# Antibody substitutions at the surface of a MarR family regulator

The target, a MarR family transcriptional regulator from Bacillales: MSKKIDKETYESLAEFRYQLKKFLHFSDSEARNVGVTPQQHQLLLAIKGFPGRDWATPRELAERLFITHNACVGLIDRCSQLGLVTRTSNPEDGRSVFIHLTVQGEEILQRLSEIHLEEITRIGFMGEKLAGSVHQEEEVILSKSNEK

The starting antibody Fv: VH: DVQLQESGPSLVKPSQTLSLTCSVTGDSVRGKQVSWIRKFPGNRLEYMGYVFGDGSTRYNPSLKSRISITRDTSKNQYYLDLNSVTTEDTATYYCANFFLDYWGQGTLVTVSA VL: DIVLTQSPATLSVTPGNSVSLSCRASQSVNEVLHWYQQKSHESPRLLIKAATYRQSGIPSRFSGSGSGTDFTLSINSVETEDFGMYFCQQSNEWPLTFGGGTKLEIK

Numbering is sequential along each chain rather than following an antibody scheme. The structures here are computed, so read every effect on binding as a prediction, not a measurement.

The site combines the target's helix spanning V103 to R111, a helix and loop running from D77 to L84, strand residues around T86, and a patch at N33 and V34. Initially, heavy-chain CDR-H2 faces target E107 and R111, while CDR-H3 reaches Q104, I108, L82 and L84. The light chain covers the target's strand and the helix near Q81. The starting design is the current lead as we begin.

## 1. Heavy-chain S56->Y with light-chain N30->G/E31->T

This variant is predicted to be tolerated, ranking about level with the start, which remains the lead. In CDR-H2, Y56 gives up serine's hydrogen bond to target R111 but still packs against it, and heavy-chain D54 gains a salt bridge to that arginine.

In CDR-L1, G30 loses asparagine's packing on target T86 and T88. T31 keeps the backbone hydrogen bond to T86 but loses contact with R87. Gains and losses may be cancelling.

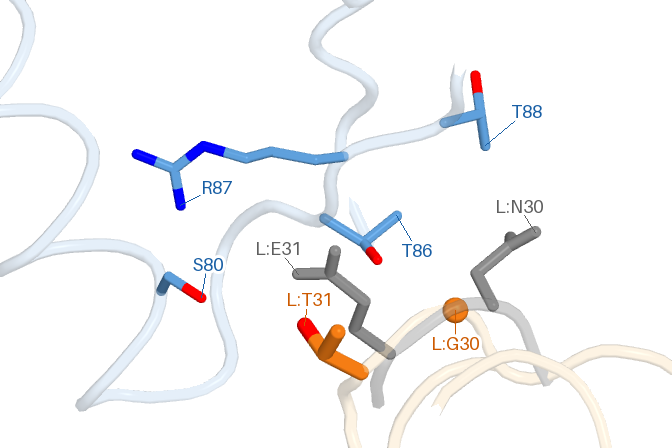
Light-chain N30->G/E31->T near target T86, R87 and T88, with old side chains in gray, new ones in orange and target residues in blue. Only one of the repeated predictions is pictured each time, with dashes for its possible hydrogen bonds; the text counts only contacts that most of the models share.

## 2. Heavy-chain S56->Y

Alone, this substitution ranks better and becomes the current lead. Y56 again lies against target R111 without serine's hydrogen bond, and the heavy-chain D54 salt bridge reappears. An aromatic ring offers arginine a broad surface, plausibly steadying it beside the aspartate. The comparison also suggests that the light-chain pair in variant 1 offsets this gain.

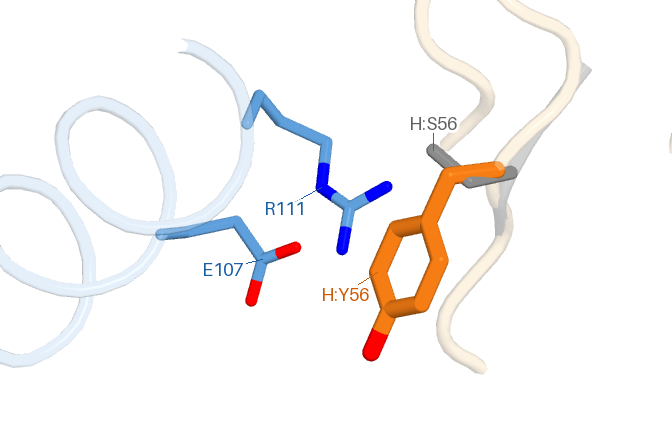
Heavy-chain S56->Y beside target E107 and R111.

## 3. Heavy-chain Y50->L/F52->Y

The pair ranks worse than the current lead and is dropped. Within CDR-H2, L50 loses tyrosine's packing and hydrogen bond with target E107. Y52 forms its own bond to E107 and stays against V34 and R111, but leaves I108, which heavy-chain F99 now touches.

Heavy-chain K32 and Q33 also lose hydrogen bonds to target N33, although K32 gains a backbone-to-backbone one. Poorer nonpolar packing at position 52 could contribute, but neither substitution is isolated.

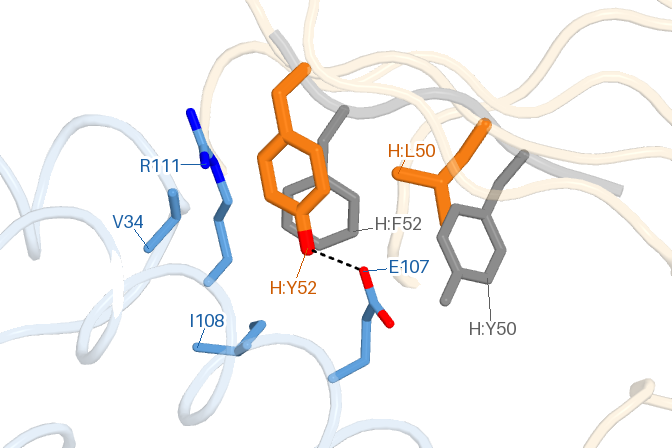
Heavy-chain Y50->L/F52->Y with target V34, E107, I108 and R111.

## 4. Light-chain N30->R/W94->Y

These substitutions are predicted to be advantageous, and both enter the current lead. In CDR-L1, N30 packs only on target T86 in the previous lead, whereas the longer R30 also reaches T88. In CDR-L3, W94 only grazes target V103, while Y94 rests against V103 and E107. The smaller ring may fit the helix more closely, though either change could account for the gain.

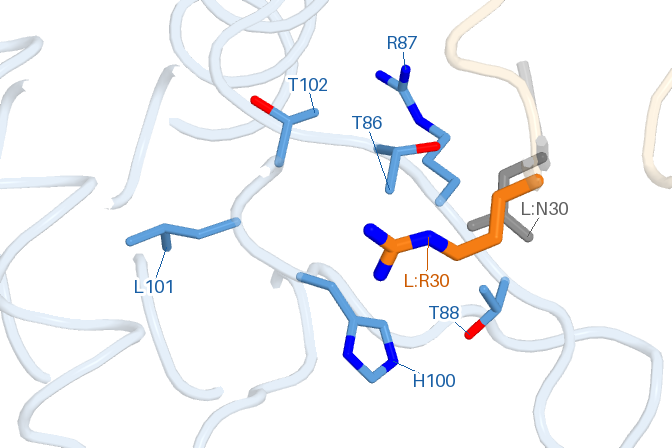
Light-chain N30->R near target T86, T88, H100 and T102.

## 5. Light-chain E31->D/Y53->H/N92->D

The prediction here is essentially neutral, so the lead stays put. D31 hydrogen-bonds to target T86, which glutamate hardly touches in the lead. In CDR-L2, H53 keeps tyrosine's packing on target Q81 but trades a hydrogen bond to D77 and packing on S80 for a hydrogen bond to S80. Position 92 stays marginal to target V103. This looks like an even exchange of polar contacts.

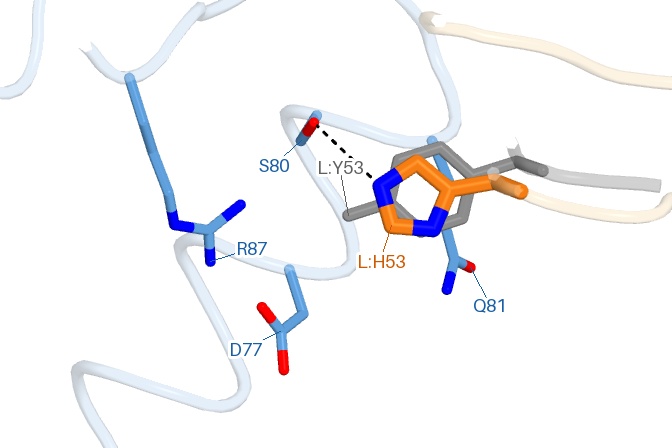
Light-chain Y53->H among target D77, S80, Q81 and R87.

## 6. Heavy-chain Y50->S/F98->Y with light-chain A50->S

This combination ranks better and takes over as the current lead. In CDR-H3, Y98 preserves phenylalanine's backbone hydrogen bond to target Q104 and its packing on Q104 and I108. It adds packing on E107 and hydrogen bonds to E107 and the Q104 backbone, as suits a ring with a hydroxyl tip.

Heavy-chain S50 loses its bond to target E107, but heavy-chain F52 and Y56 now pack on that glutamate, with F52 leaving V34. Light-chain S50 hydrogen-bonds to the target's S80 backbone, which alanine's methyl group cannot do. The credit cannot be divided, but heavy-chain Y50 is evidently dispensable in this setting.

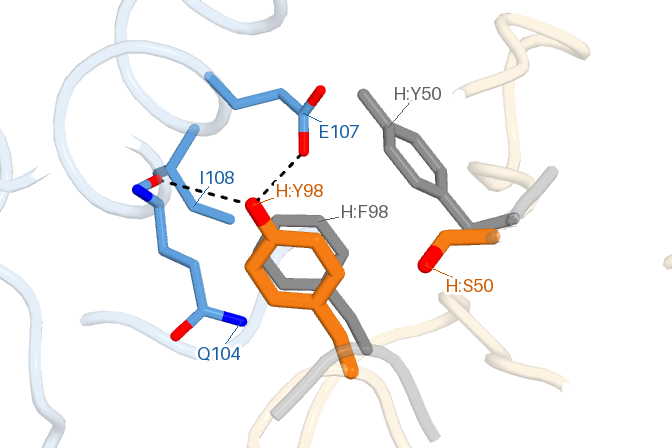
Heavy-chain Y50->S/F98->Y with target Q104, E107 and I108.

## 7. Heavy-chain R58->H with light-chain V32->N/S91->P

This variant is predicted to be severely damaging and is discarded. No reliable binding pose emerges, so new contacts cannot be read. In the lead, heavy-chain R58 forms a salt bridge with target E107, light-chain V32 packs on T86 and T102, and light-chain S91 sits at the edge of contact near Q104. Histidine is shorter and usually uncharged, asparagine is polar, and proline constrains the backbone, so any of them might be responsible.

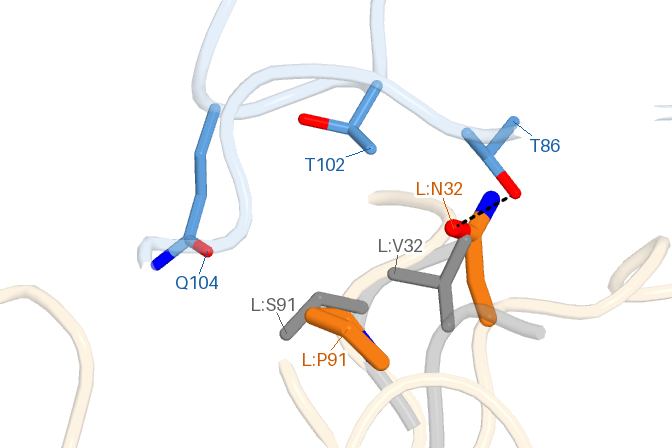
Light-chain V32->N/S91->P near target T86, T102 and Q104.

## 8. Heavy-chain F52->L/Y56->F

The result ranks worse, leaving the lead unchanged. Both positions still pack on target E107 and R111, but L52 no longer reaches I108. Heavy-chain Y98 also loses its packing on E107, and added packing from heavy-chain D54, R58 and F99 apparently does not compensate. As in variant 3, position 52 leaves I108, although the missing hydroxyl at position 56 could matter too.

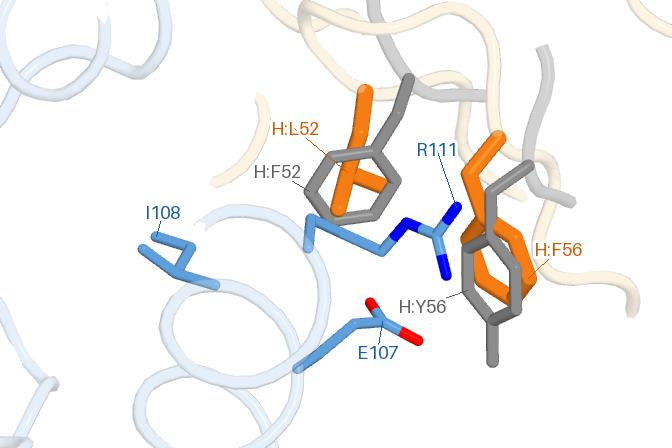
Heavy-chain F52->L/Y56->F against target E107, I108 and R111.

## 9. Heavy-chain F99->S

This single substitution ranks far worse and is not kept. In CDR-H3, F99 covers target L82 and L84, while serine touches only L82. Neighboring Y98 loses its hydrogen bond to the target's Q104 backbone and its packing on E107, even as heavy-chain V29 gains contact with target R32 and G35. The large nonpolar ring probably both buries the leucines and holds its loop in position.

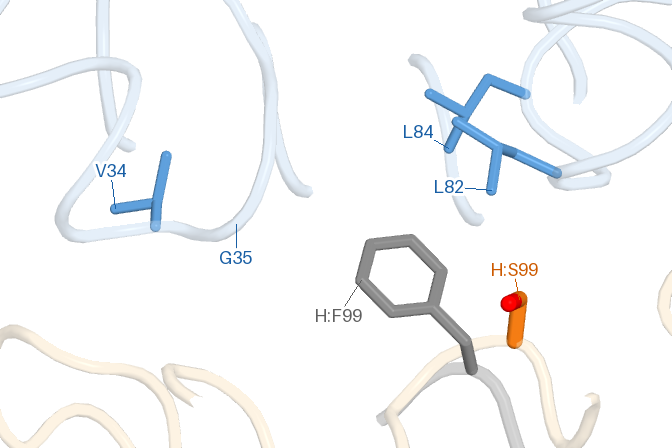
Heavy-chain F99->S near target V34, L82 and L84.

## 10. Heavy-chain R58->P

Proline is predicted to be highly damaging here, so the lead retains arginine. The salt bridge to target E107 gives way to a glancing contact, and heavy-chain Y98 loses its bond to the Q104 backbone. Losing the charge pair is a likely cause and would also fit variant 7, though proline may additionally distort the backbone.

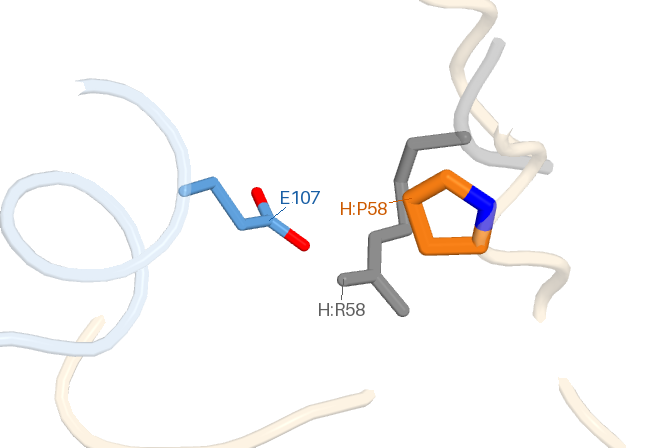
Heavy-chain R58->P opposite target E107.

## 11. Light-chain N92->R/E93->Q

Against the current lead, this pair ranks much worse and is set aside. Both CDR-L3 positions only brush target V103 before and after, so their own contacts do not explain the drop. Elsewhere, light-chain R30 gains packing on target H100, while hydrogen bonds disappear between heavy-chain Y98 and the Q104 backbone and between light-chain Y53 and D77. The more positive loop might shift the docking indirectly.

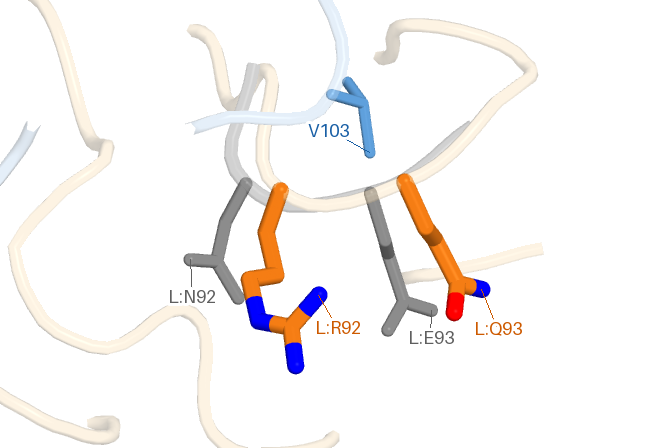
Light-chain N92->R/E93->Q beside target V103.

## 12. Heavy-chain D54->E/Y56->N

A large loss is predicted, and neither substitution carries forward. E54 keeps the salt bridge to target R111 and adds packing, but N56 makes no lasting contact where tyrosine covers E107 and R111. Despite some gains elsewhere, heavy-chain F52 leaves target I108 and F99 leaves L82. Together with variant 2, this suggests that the ring at position 56 contributes something the salt bridge cannot replace.

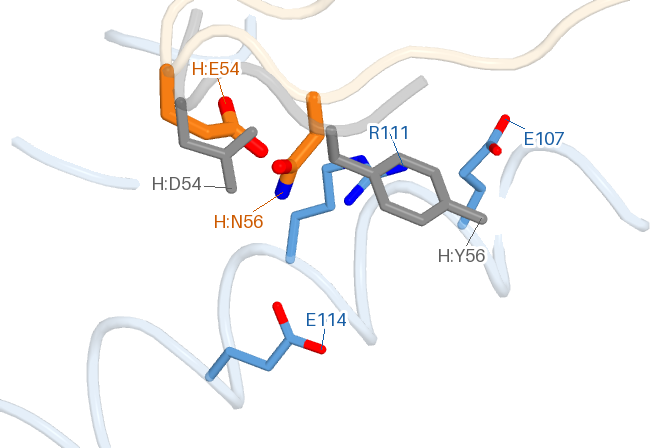
Heavy-chain D54->E/Y56->N with target E107, R111 and E114.

## 13. Heavy-chain Q33->L with light-chain S50->Q

These changes are predicted to be tolerated, with no clear gain to displace the lead. In CDR-H1, L33 extends glutamine's packing on target V34 to I108. Light-chain Q50 keeps the hydrogen bond to the target's S80 backbone, adds one to the V85 backbone and touches G83.

Heavy-chain F99 and light-chain K49 also gain contacts, but heavy-chain Y98 loses packing on target E107 and light-chain R30 leaves T88. Those losses may balance the additions.

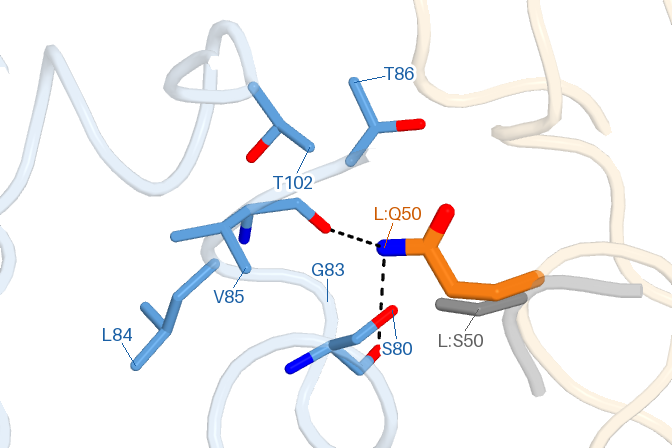
Light-chain S50->Q near target S80, G83 and V85.

## 14. Heavy-chain G31->R with light-chain Y94->L

This variant ranks far worse, and the lead stands. Heavy-chain G31 skims target R32 through G35, whereas arginine only skims N33. Light-chain L94 retains target V103 but loses the packing and hydrogen bond that Y94 makes with E107 in the lead. Heavy-chain F52, Y56 and F99 all lose some packing as well. Leucine's lack of a ring and hydroxyl is a plausible cause, but replacing the flexible glycine could also hurt.

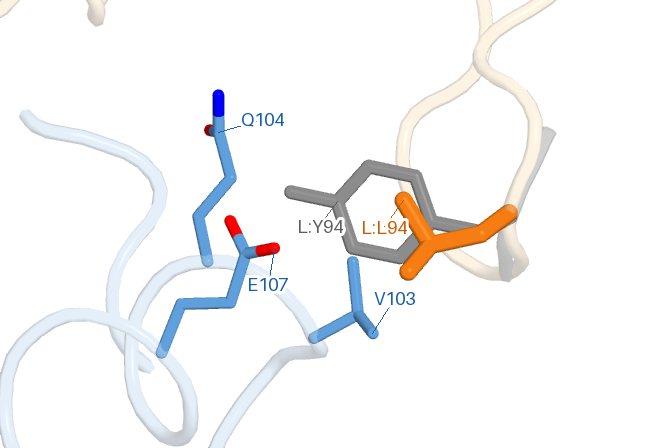
Light-chain Y94->L beside target V103, Q104 and E107.

## 15. Heavy-chain R58->L with light-chain S91->V

The pair is predicted to be strongly damaging and is rejected, with no dependable pose to inspect. Leucine cannot reproduce the salt bridge from heavy-chain R58 to target E107, consistent with the other replacements there. Branched V91 might also crowd the space near target Q104, but position 91 is never changed alone.

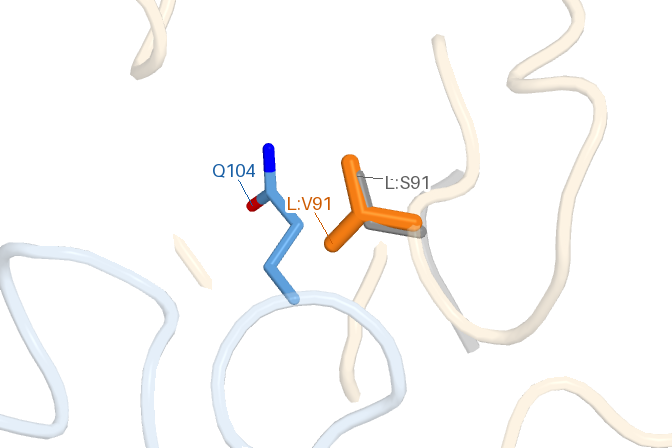
Light-chain S91->V near target Q104.

## What the predictions favor

The best design is variant 6, carrying heavy-chain Y50->S/S56->Y/F98->Y and light-chain N30->R/A50->S/W94->Y. It ranks far better than the start, with a confidently modeled interface.

Its sequence: VH: DVQLQESGPSLVKPSQTLSLTCSVTGDSVRGKQVSWIRKFPGNRLEYMGSVFGDGYTRYNPSLKSRISITRDTSKNQYYLDLNSVTTEDTATYYCANYFLDYWGQGTLVTVSA VL: DIVLTQSPATLSVTPGNSVSLSCRASQSVREVLHWYQQKSHESPRLLIKSATYRQSGIPSRFSGSGSGTDFTLSINSVETEDFGMYFCQQSNEYPLTFGGGTKLEIK

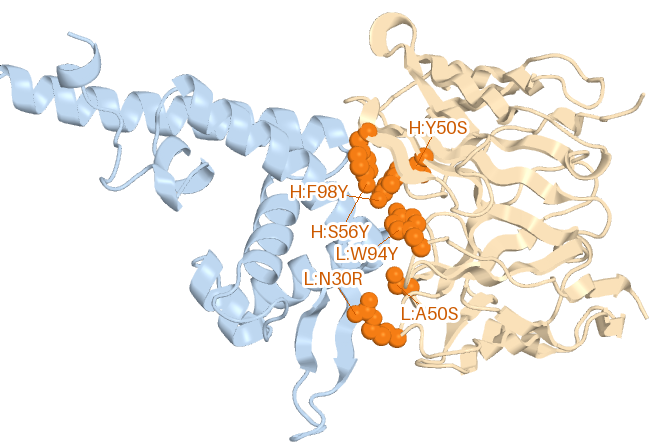
The whole final complex, with the target in pale blue, the binder in pale orange and side chains that differ from the start as orange spheres.

The predictions favor surrounding target E107 with a positive charge from heavy-chain R58 and tyrosines at heavy-chain 98 and light-chain 94. Target R111 is best served by a ring at heavy-chain 56 alongside acidic D54. The nonpolar patches favor phenylalanines, with heavy-chain F52 on target I108 and F99 on L82 and L84. Single substitutions support Y56, R58 and F99 most directly, while the other preferences rest on combinations.

Toward the edge, light-chain R30 and V32 cover the target's strand around T86. Polar side chains at light-chain 50 and 53 suit the region around target S80, with some latitude in size.

The models argue against removing heavy-chain R58, putting small polar residues at heavy-chain 56 or 99, or pulling heavy-chain 52 off target I108. Changing light-chain 92 and 93 together toward positive charge also looks risky, even though they hardly touch the target.